# Nanobody substitutions against a Chloroflexota FHA domain-containing protein

Target, an FHA domain-containing protein from unclassified Chloroflexota (possibly a single domain of it): MKQQGQLLAARQPLPLTITSLSYDLAPSQRFTRPEIILGRDPTCDFPLNDQTVSSRHARLSFHQNQWWLEDMDSTNGTHLNGETVTAPVVITHGDELQLGQVGVKIVIG

Starting nanobody, numbered sequentially along the chain: QVQLVESGGALVQPGGSLRLSCAASGFTSPIYLARWYRQAPGKEREWVAGMYASDGFTSYEDSVKGRFTISRDDARNTVYLQMNSLKPEDTAVYYCNVLSEGNYWGQGTQVTVSS

Computed backbone of the complex, before any changes:
Amino acid sequence: MKQQGQLLAARQPLPLTITSLSYDLAPSQRFTRPEIILGRDPTCDFPLNDQTVSSRHARLSFHQNQWWLEDMDSTNGTHLNGETVTAPVVITHGDELQLGQVGVKIVIG
Amino acid sequence: QVQLVESGGALVQPGGSLRLSCAASGFTSPIYLARWYRQAPGKEREWVAGMYASDGFTSYEDSVKGRFTISRDDARNTVYLQMNSLKPEDTAVYYCNVLSEGNYWGQGTQVTVSS
């Protein structure tokens, strides 16, 4: 069995684009930082102006060469492809998140 | 073409006040969100304040709450940052940021708070 590659020095996350699927018309944004906060607070990295979204609703974080999703004790919950997020979970290209009533689509790469 | 032009940065003593302005022009879509960021020497750019254009909802970084106020003059298409009770740690280049059809940045204005 041949060894897969050499140890990778992952200094930058895989690029991640978030696109709103909701009526709020939040513009799409591309990120290369290892942490992205989604929420209604205007100072979030991906701001969502919707009353069902908590001020700091969910976190995307890049570690172990993967993007992870966490709910930040939101009032109305976070869903990944329809499943409630209760613990950190890996996300992949094409995943759909729902923060309260607001949907977003994840593009990785 | 989109332009964001900041002004109002100056040298001021601790306890003083400044008002920064960000004149926006050339947008083809409605402004969704206006924000202020700052970058101190040797540090990463950090978020300061933001305001949604549609309903005026605002929020602030904890260290500036109660001292800084973001506002907007729709007639002049200008975003403001009123900074009161300035402290030496507020010294930074301040950047206007507008999210609309794209994510746009100004070139920055220097604020220096020194006795």
């Amino acid at each position: 069995m041949k060894q897969q590659g050499q140890l990778l020095a992952a200094r930058q996350p895989l690029p991640l684009t978030i696109t709103s699927l909701s009526y709020d018309l939040a513009p799409s944004q591309r990120f290369t930082r290892p942490e992205i906060i989604l929420g209604r607070d205007p100072t979030c990295d991906f701001p969502l102006n919707d009353q069902t979204v908590s001020s700091r609703h969910a976190r995307l974080s890049f570690h172990q060469n993967q993007w992870w999703l966490e709910d930040m004790d939101s009032t109305n919950g976070t869903h990944l492809n329809g499943e409630t997020v209760t613990a950190p979970v890996v996300i992949t290209h094409g995943d759909e998140l729902q923060l309260g009533q607001v949907g977003v689509k994840i593009v990785i790469g | 073409q989109v332009q964001l032009v900041e002004s109002g940065g100056a040298l001021v003593q601790p306890g003083g006040s400044l008002r920064l302005s960000c004149a926006a022009s050339g947008f083809t879509s409605p402004i969704y969100l206006a924000r202020w960021y700052r970058q101190a020497p040797g540090k990463e750019r950090e978020w300061v304040a933001g305001m949604y254009a549609s309903d005026g909802f605002t929020s602030y970084e904890d260290s500036v709450k109660g001292r800084f106020t973001i506002s907007r003059d729709d007639a002049r298409n200008t975003v403001y940052l009123q900074m009161n009770s300035l402290k030496p740690e507020d010294t930074a280049v301040y950047y206007c940021n507008v999210l609309s059809e794209g994510n746009y940045w100004g070139q920055g204005t220097q604020v220096t708070v020194s006795s």

All structures and binding outcomes here came from computation, and none was measured in an experiment.

1. T58→S ranked better than the starting nanobody. Neither threonine nor serine at this CDR2 position made lasting contact with the target, so the contacts did not explain the benefit of removing a methyl group. The mutant became the reference, the design on which later substitutions were made and against which they were compared.

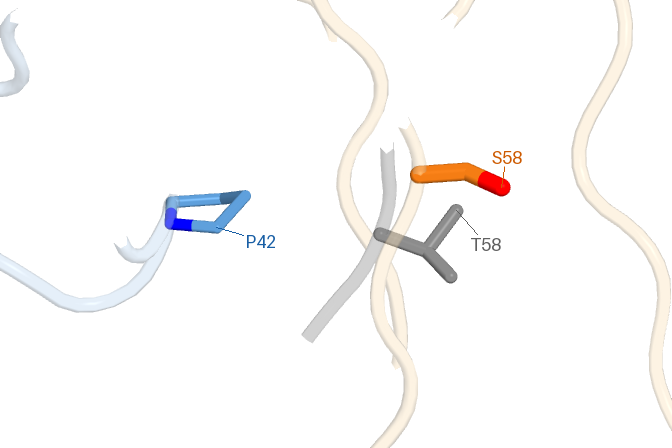
T58→S is shown with target P42, with the old side chain in gray, the new one in orange and the target's residues in blue. Here and below, any dashes link polar atoms that lie close in one sampled model; the description keeps to bonds found in a majority of the models.

2. Y32→L sent computed binding sharply down. In the reference, this CDR1 tyrosine lay against target L25, A26 and P27 and hydrogen-bonded to the backbone of target L25, P47 and N49. Leucine is hydrophobic but has neither a flat ring nor a hydroxyl, and the mutant could not be placed reliably on the target. Y32 was kept.

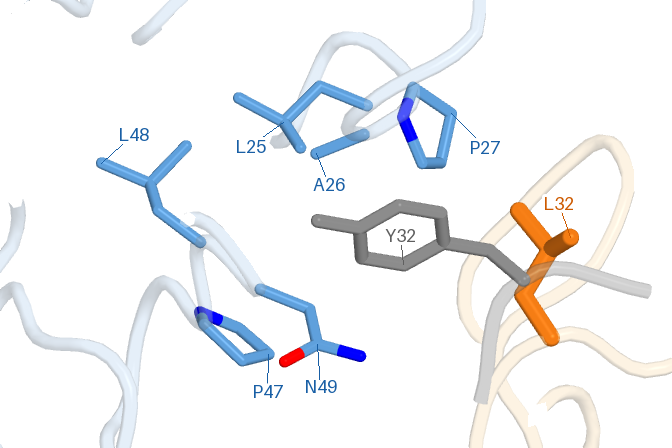
Y32→L is shown with target L25, A26, P27, P47, L48 and N49.

3. With S100→D, predicted binding was reduced. Serine and aspartate at this CDR3 position both only grazed target P27, while the neighboring binder residue L99 lost its contact with target P47. A carboxylate has little to gain beside a proline and may have disturbed the loop, so the serine stayed.

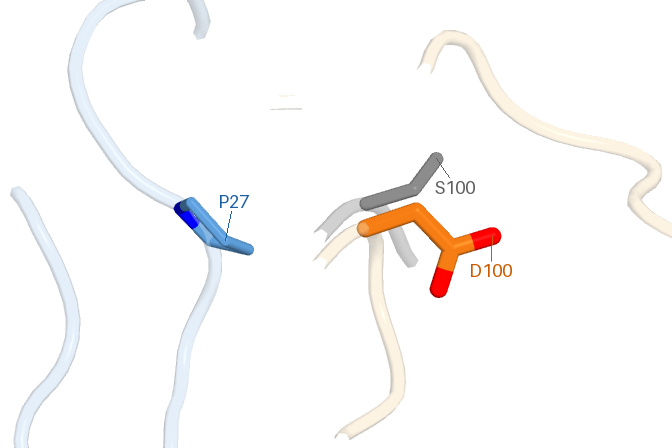
Position 100 is shown for S100→D, alongside target P27.

4. Y32→S ranked far worse, and no dependable binding mode emerged. Serine retains a hydroxyl but holds it close to the main chain. It probably could neither reach the target backbone around P47 and N49 nor cover target L25, A26 and P27 as the tyrosine had. The reference was unchanged.

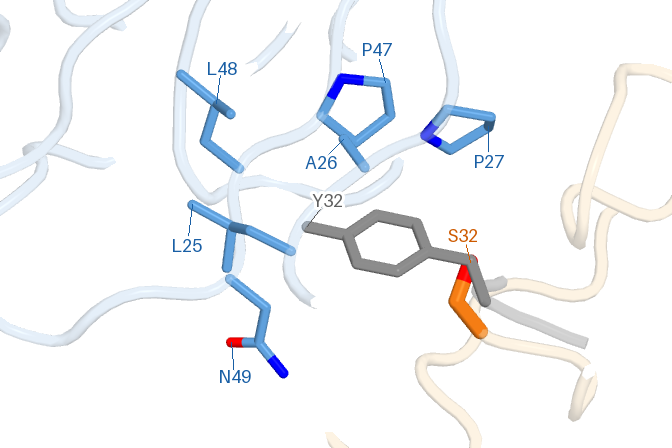
A close-up of Y32→S includes target L25 to P27 and P47 to N49.

5. F57→S improved the modelled interface. The CDR2 phenylalanine had made only glancing contact with target R40, P42 and N49. Serine merely brushed target N49, and the binder's framework residue W47 gained contact with target P42. The ring had apparently contributed little for its bulk, and a small polar residue may have suited this edge of the interface better. This mutant became the reference, carrying T58→S + F57→S.

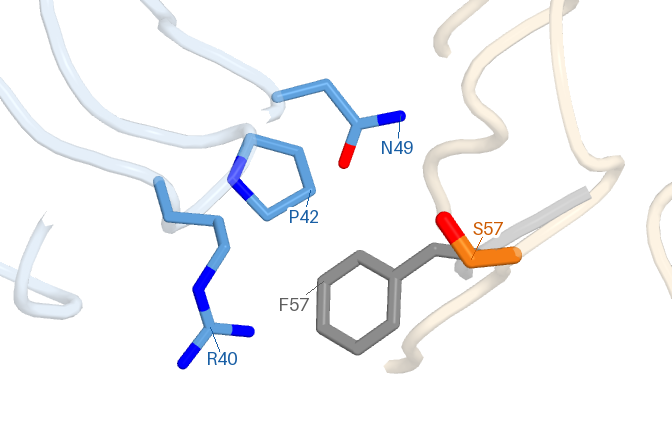
F57→S is shown beside target R40, P42 and N49.

6. Computed binding fell steeply with S59→G. The CDR2 serine had only lightly touched target P42, and glycine made similarly faint contact with target D41, P42 and T43. Elsewhere in the binder, R35 lost its hydrogen bond to the backbone of target P42 and W47 lost contact with that proline, although Y52 gained it. Glycine's flexibility may have loosened this part of the binding surface. S59 was retained.

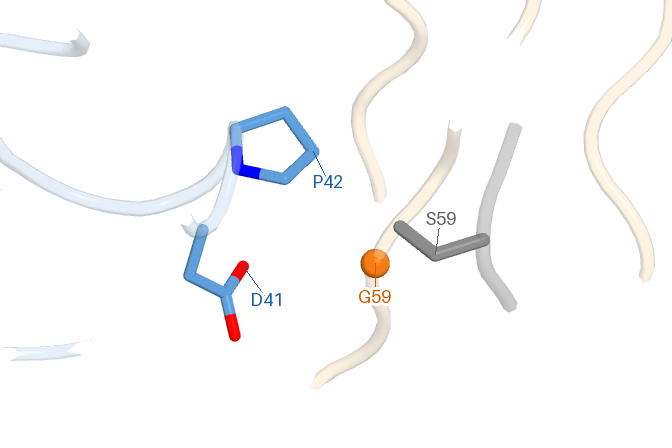
The S59→G site is shown with target D41 and P42.

7. Y52→V made the modelled interface deteriorate severely. This CDR2 tyrosine had hydrogen-bonded to the backbone of target R40 and L48 while resting against target P47 and N49. Valine is much shorter and has no polar side-chain group, so it presumably could not bridge these two stretches of the target. The mutant's position on the target was uncertain, and it was discarded.

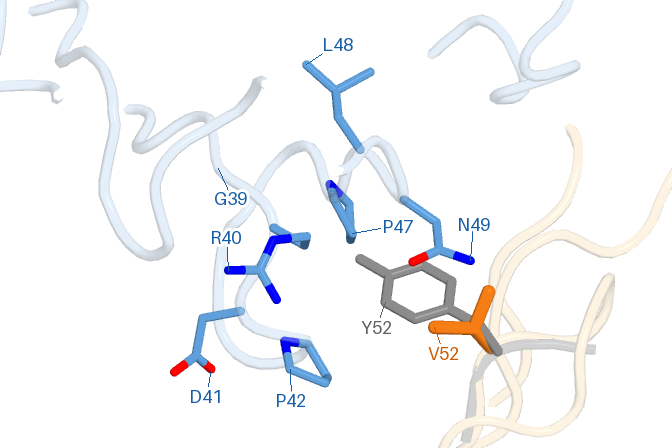
Y52→V is overlaid on the earlier design's pose, with target G39 to P42 and P47 to N49.

8. L33→I ranked worse. Both side chains at this CDR1 position sat against target P42 and P47, whose rings offer a nonpolar surface. Binder W47 lost contact with target P42, but Y32 gained contact with target P47, Y52 with target P42, and R35 formed a hydrogen bond to the backbone of target C44. These shifts did not account for the decline, which may have reflected a subtler mismatch of shape. Leucine stayed.

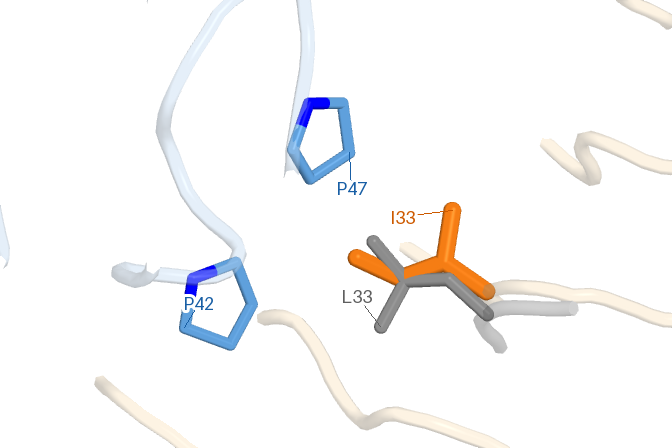
L33→I is shown with target P42 and P47.

9. Predicted binding was greatly reduced by Y32→W, which left no trustworthy model of the complex. Tryptophan is aromatic, but it is larger than tyrosine and carries its hydrogen-bond donor in a different place. It probably could not combine the fit against target L25, A26 and P27 with the bonds to the backbone of target P47 and N49. The tyrosine was kept.

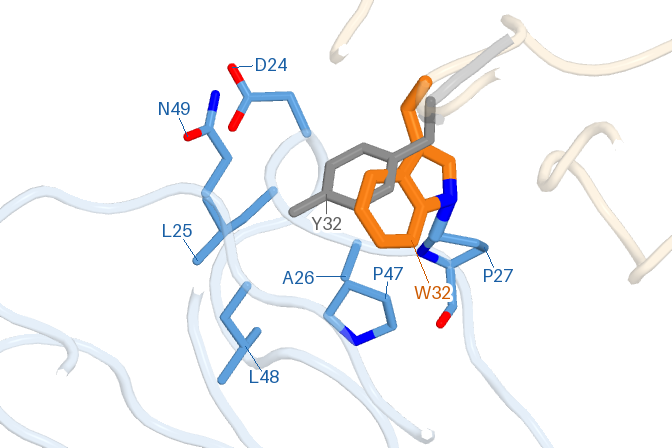
Y32→W is shown among target D24 to P27 and P47 to N49.

10. S54→G drove computed binding far down. The CDR2 serine had hydrogen-bonded to target N49, whereas glycine had no persistent contact with the target. The missing bond may have contributed, but glycine also frees the backbone, and a less well-defined CDR2 loop was another possible cause. The substitution was not carried forward.

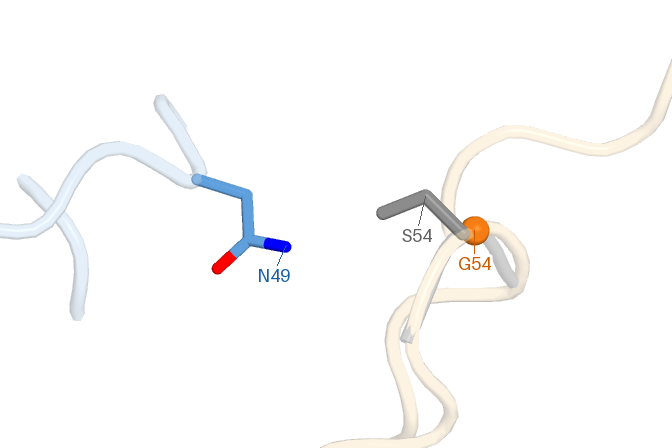
A close-up of S54→G includes target N49.

11. D55→G left predicted binding essentially unchanged. The CDR2 aspartate's hydrogen bond to target N49 disappeared, and glycine made no regular contact in its place. However, binder Y32 came to lie against target N49, and binder S54 bonded to that residue through its backbone instead of its side chain. These adjustments may have offset the loss. With no advantage to the mutant, the reference kept D55.

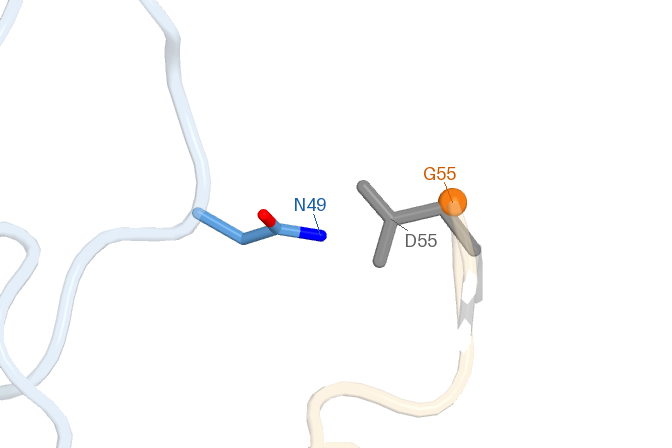
D55→G is shown next to target N49.

12. L33→K ranked far worse, with no reliable placement on the target. Leucine had provided nonpolar contact with target P42 and P47. Lysine would bring a long, charged side chain to those proline rings, which cannot compensate for stripping water from a charge. That mismatch was the likely cause, and the mutant was dropped.

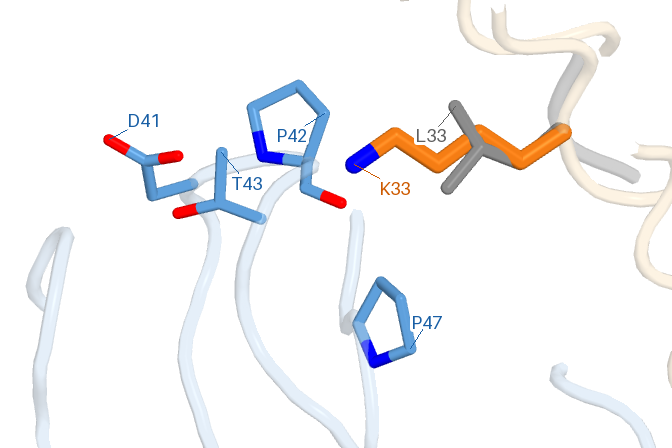
L33→K is superimposed on the earlier design's pose, with target D41, P42, T43 and P47.

13. The modelled interface deteriorated with S57→Y. Where serine had only skimmed target N49, tyrosine leaned on target P42. Binder Y52 also gained contact with that proline, and binder R35 bonded to the backbone of target C44, yet the added contacts brought no net benefit. Together with the earlier removal of phenylalanine, this suggested that position 57 was better served by a small residue than by a ring. S57 remained.

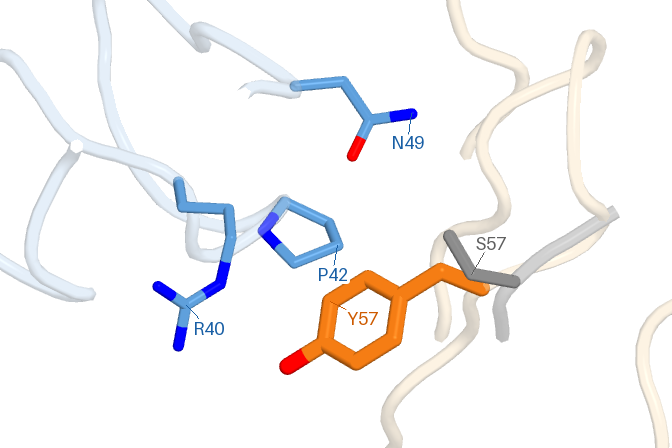
S57→Y is shown with target R40, P42 and N49.

14. Computed binding went down with D55→E. Glutamate kept the charge but did not reproduce the aspartate's hydrogen bond to target N49 or settle into any other contact. Binder W47 lost contact with target P42, while Y52 gained it and R35 bonded to the backbone of target C44. Since glycine had given up the same N49 bond without penalty, the longer side chain may simply have been harder to accommodate. The aspartate was retained.

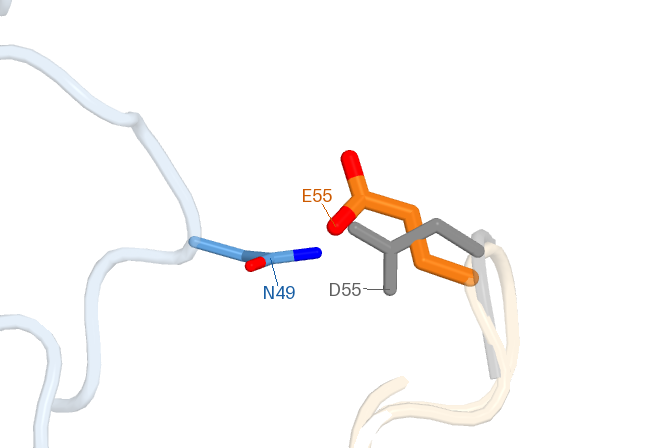
The D55→E site is shown with target N49.

15. S100→H ranked worse than the reference. Histidine, like the serine it replaced, made only marginal contact with target P27, and no other contact changed, so the contacts offered no explanation. As both aspartate and histidine had fared worse, this CDR3 position seemed to prefer the smaller serine, which stayed.

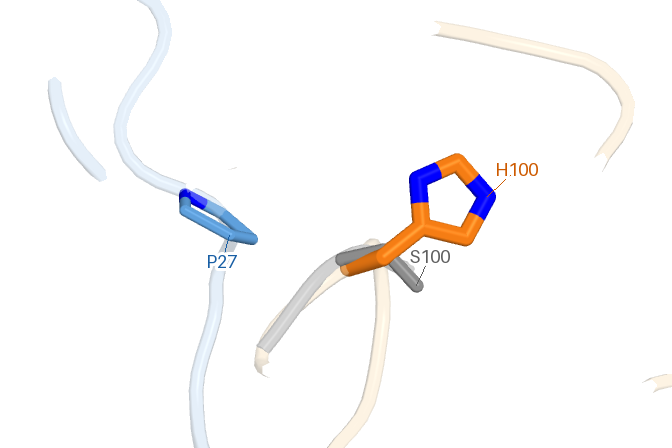
S100→H is shown near target P27.

16. Y32→I greatly reduced predicted binding, and the complex could not be modelled with confidence. Isoleucine has no side-chain group to replace the tyrosine's bonds to the backbone of target P47 and N49, and no ring to lay against target L25, A26 and P27. With aliphatic, small polar and larger aromatic replacements all faring badly, the site appeared to need tyrosine's particular combination of shape and hydroxyl. Y32 was kept.

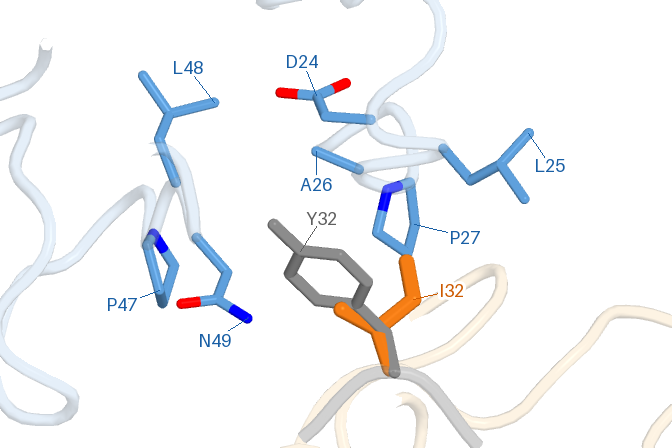
Y32→I is laid onto the earlier design's pose, with target D24 to P27 and P47 to N49.

17. With L33→E, computed binding dropped sharply and no credible binding mode was found. Glutamate would place a carboxylate where leucine had met target P42 and P47. Lysine had done similarly badly, so the problem was probably charge of either sign against this nonpolar patch. The reference did not change.

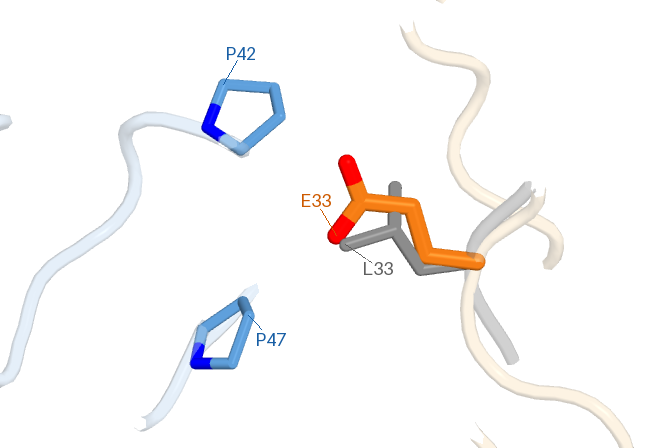
L33→E is shown with target P42 and P47.

18. S59→H ranked about level with the reference. Histidine made fuller contact with target P42 than serine had, but binder Y52 lost its hydrogen bond to the backbone of target L48, and the two effects may have cancelled. Position 59 thus tolerated a larger polar side chain far better than having no side chain. The serine stayed.

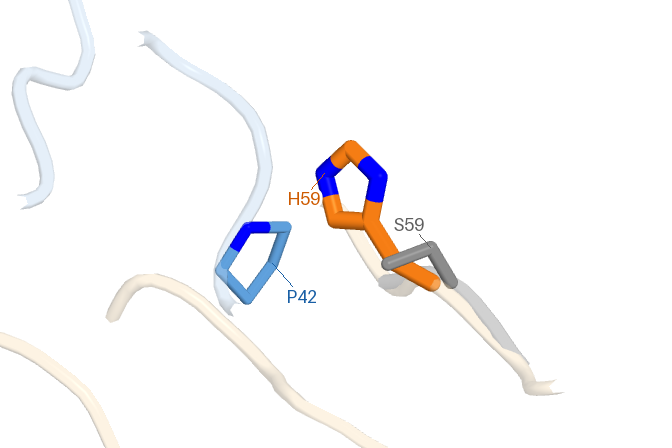
A close-up of S59→H includes target P42.

19. Predicted binding was improved by L33→V. Valine preserved the contacts with target P42 and P47. Binder Y32 gained contact with target P47, Y52 with target R40, and R35 bonded to the backbone of target C44. Binder W47 lost contact with target P42 and S54 lost its bond to target N49, which suggested that this bond alone had not explained the large cost of S54→G. Because isoleucine, also β-branched, had ranked worse, valine's smaller size was the likelier advantage, perhaps letting its neighbors settle closer. The mutant became the reference.

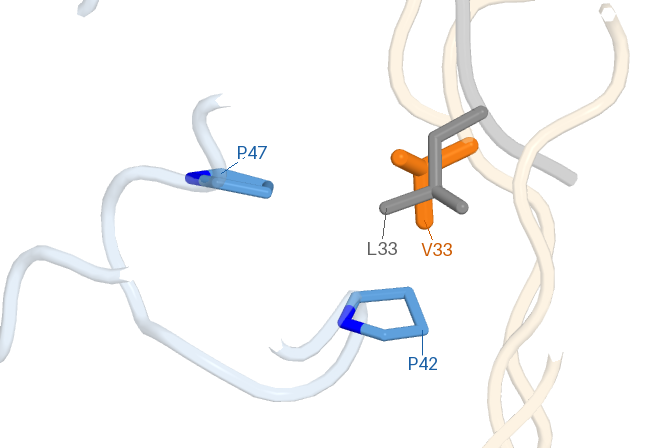
L33→V is shown against target P42 and P47.

The best design overall carried L33→V + F57→S + T58→S. It ranked far better than the starting nanobody, and its interface was predicted with confidence.

Final nanobody: QVQLVESGGALVQPGGSLRLSCAASGFTSPIYVARWYRQAPGKEREWVAGMYASDGSSSYEDSVKGRFTISRDDARNTVYLQMNSLKPEDTAVYYCNVLSEGNYWGQGTQVTVSS

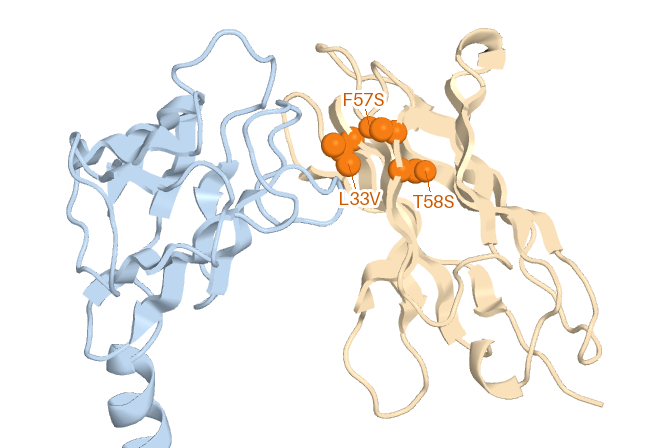
The whole final complex is shown with the target in pale blue, the binder in pale orange and the side chains that differ from the start as orange spheres.

The predictions favored a binder that covered the target's loop prolines P27, P42 and P47 and hydrogen-bonded to the nearby backbone. Two binder tyrosines were central, and every replacement tried for either was heavily penalized. In the final model, Y32 lay against target L25, A26, P27 and P47 and bonded to the backbone of P47 and N49. Y52 contacted target R40, P42, P47 and N49 and bonded to the backbone of R40, L48 and N49. Binder position 33, against target P42 and P47, did best with a small hydrophobic side chain, with valine ahead of leucine and leucine ahead of isoleucine.

Around this core, binder R35 bonded to the backbone of target P42 and C44, W47 met target T43, and L99 met target P27, Q29 and P47, although none of these binder positions was varied. Binder S59 bonded to target D41 and touched P42, and histidine served about as well there. Binder D55 bonded to target N49 but could give way to glycine. Serine was the favored residue among those tried at binder positions 54, 57, 58 and 100. The predictions argued against charge at 33, glycine at 54 or 59, glutamate at 55, an aromatic ring at 57, and aspartate or histidine at 100.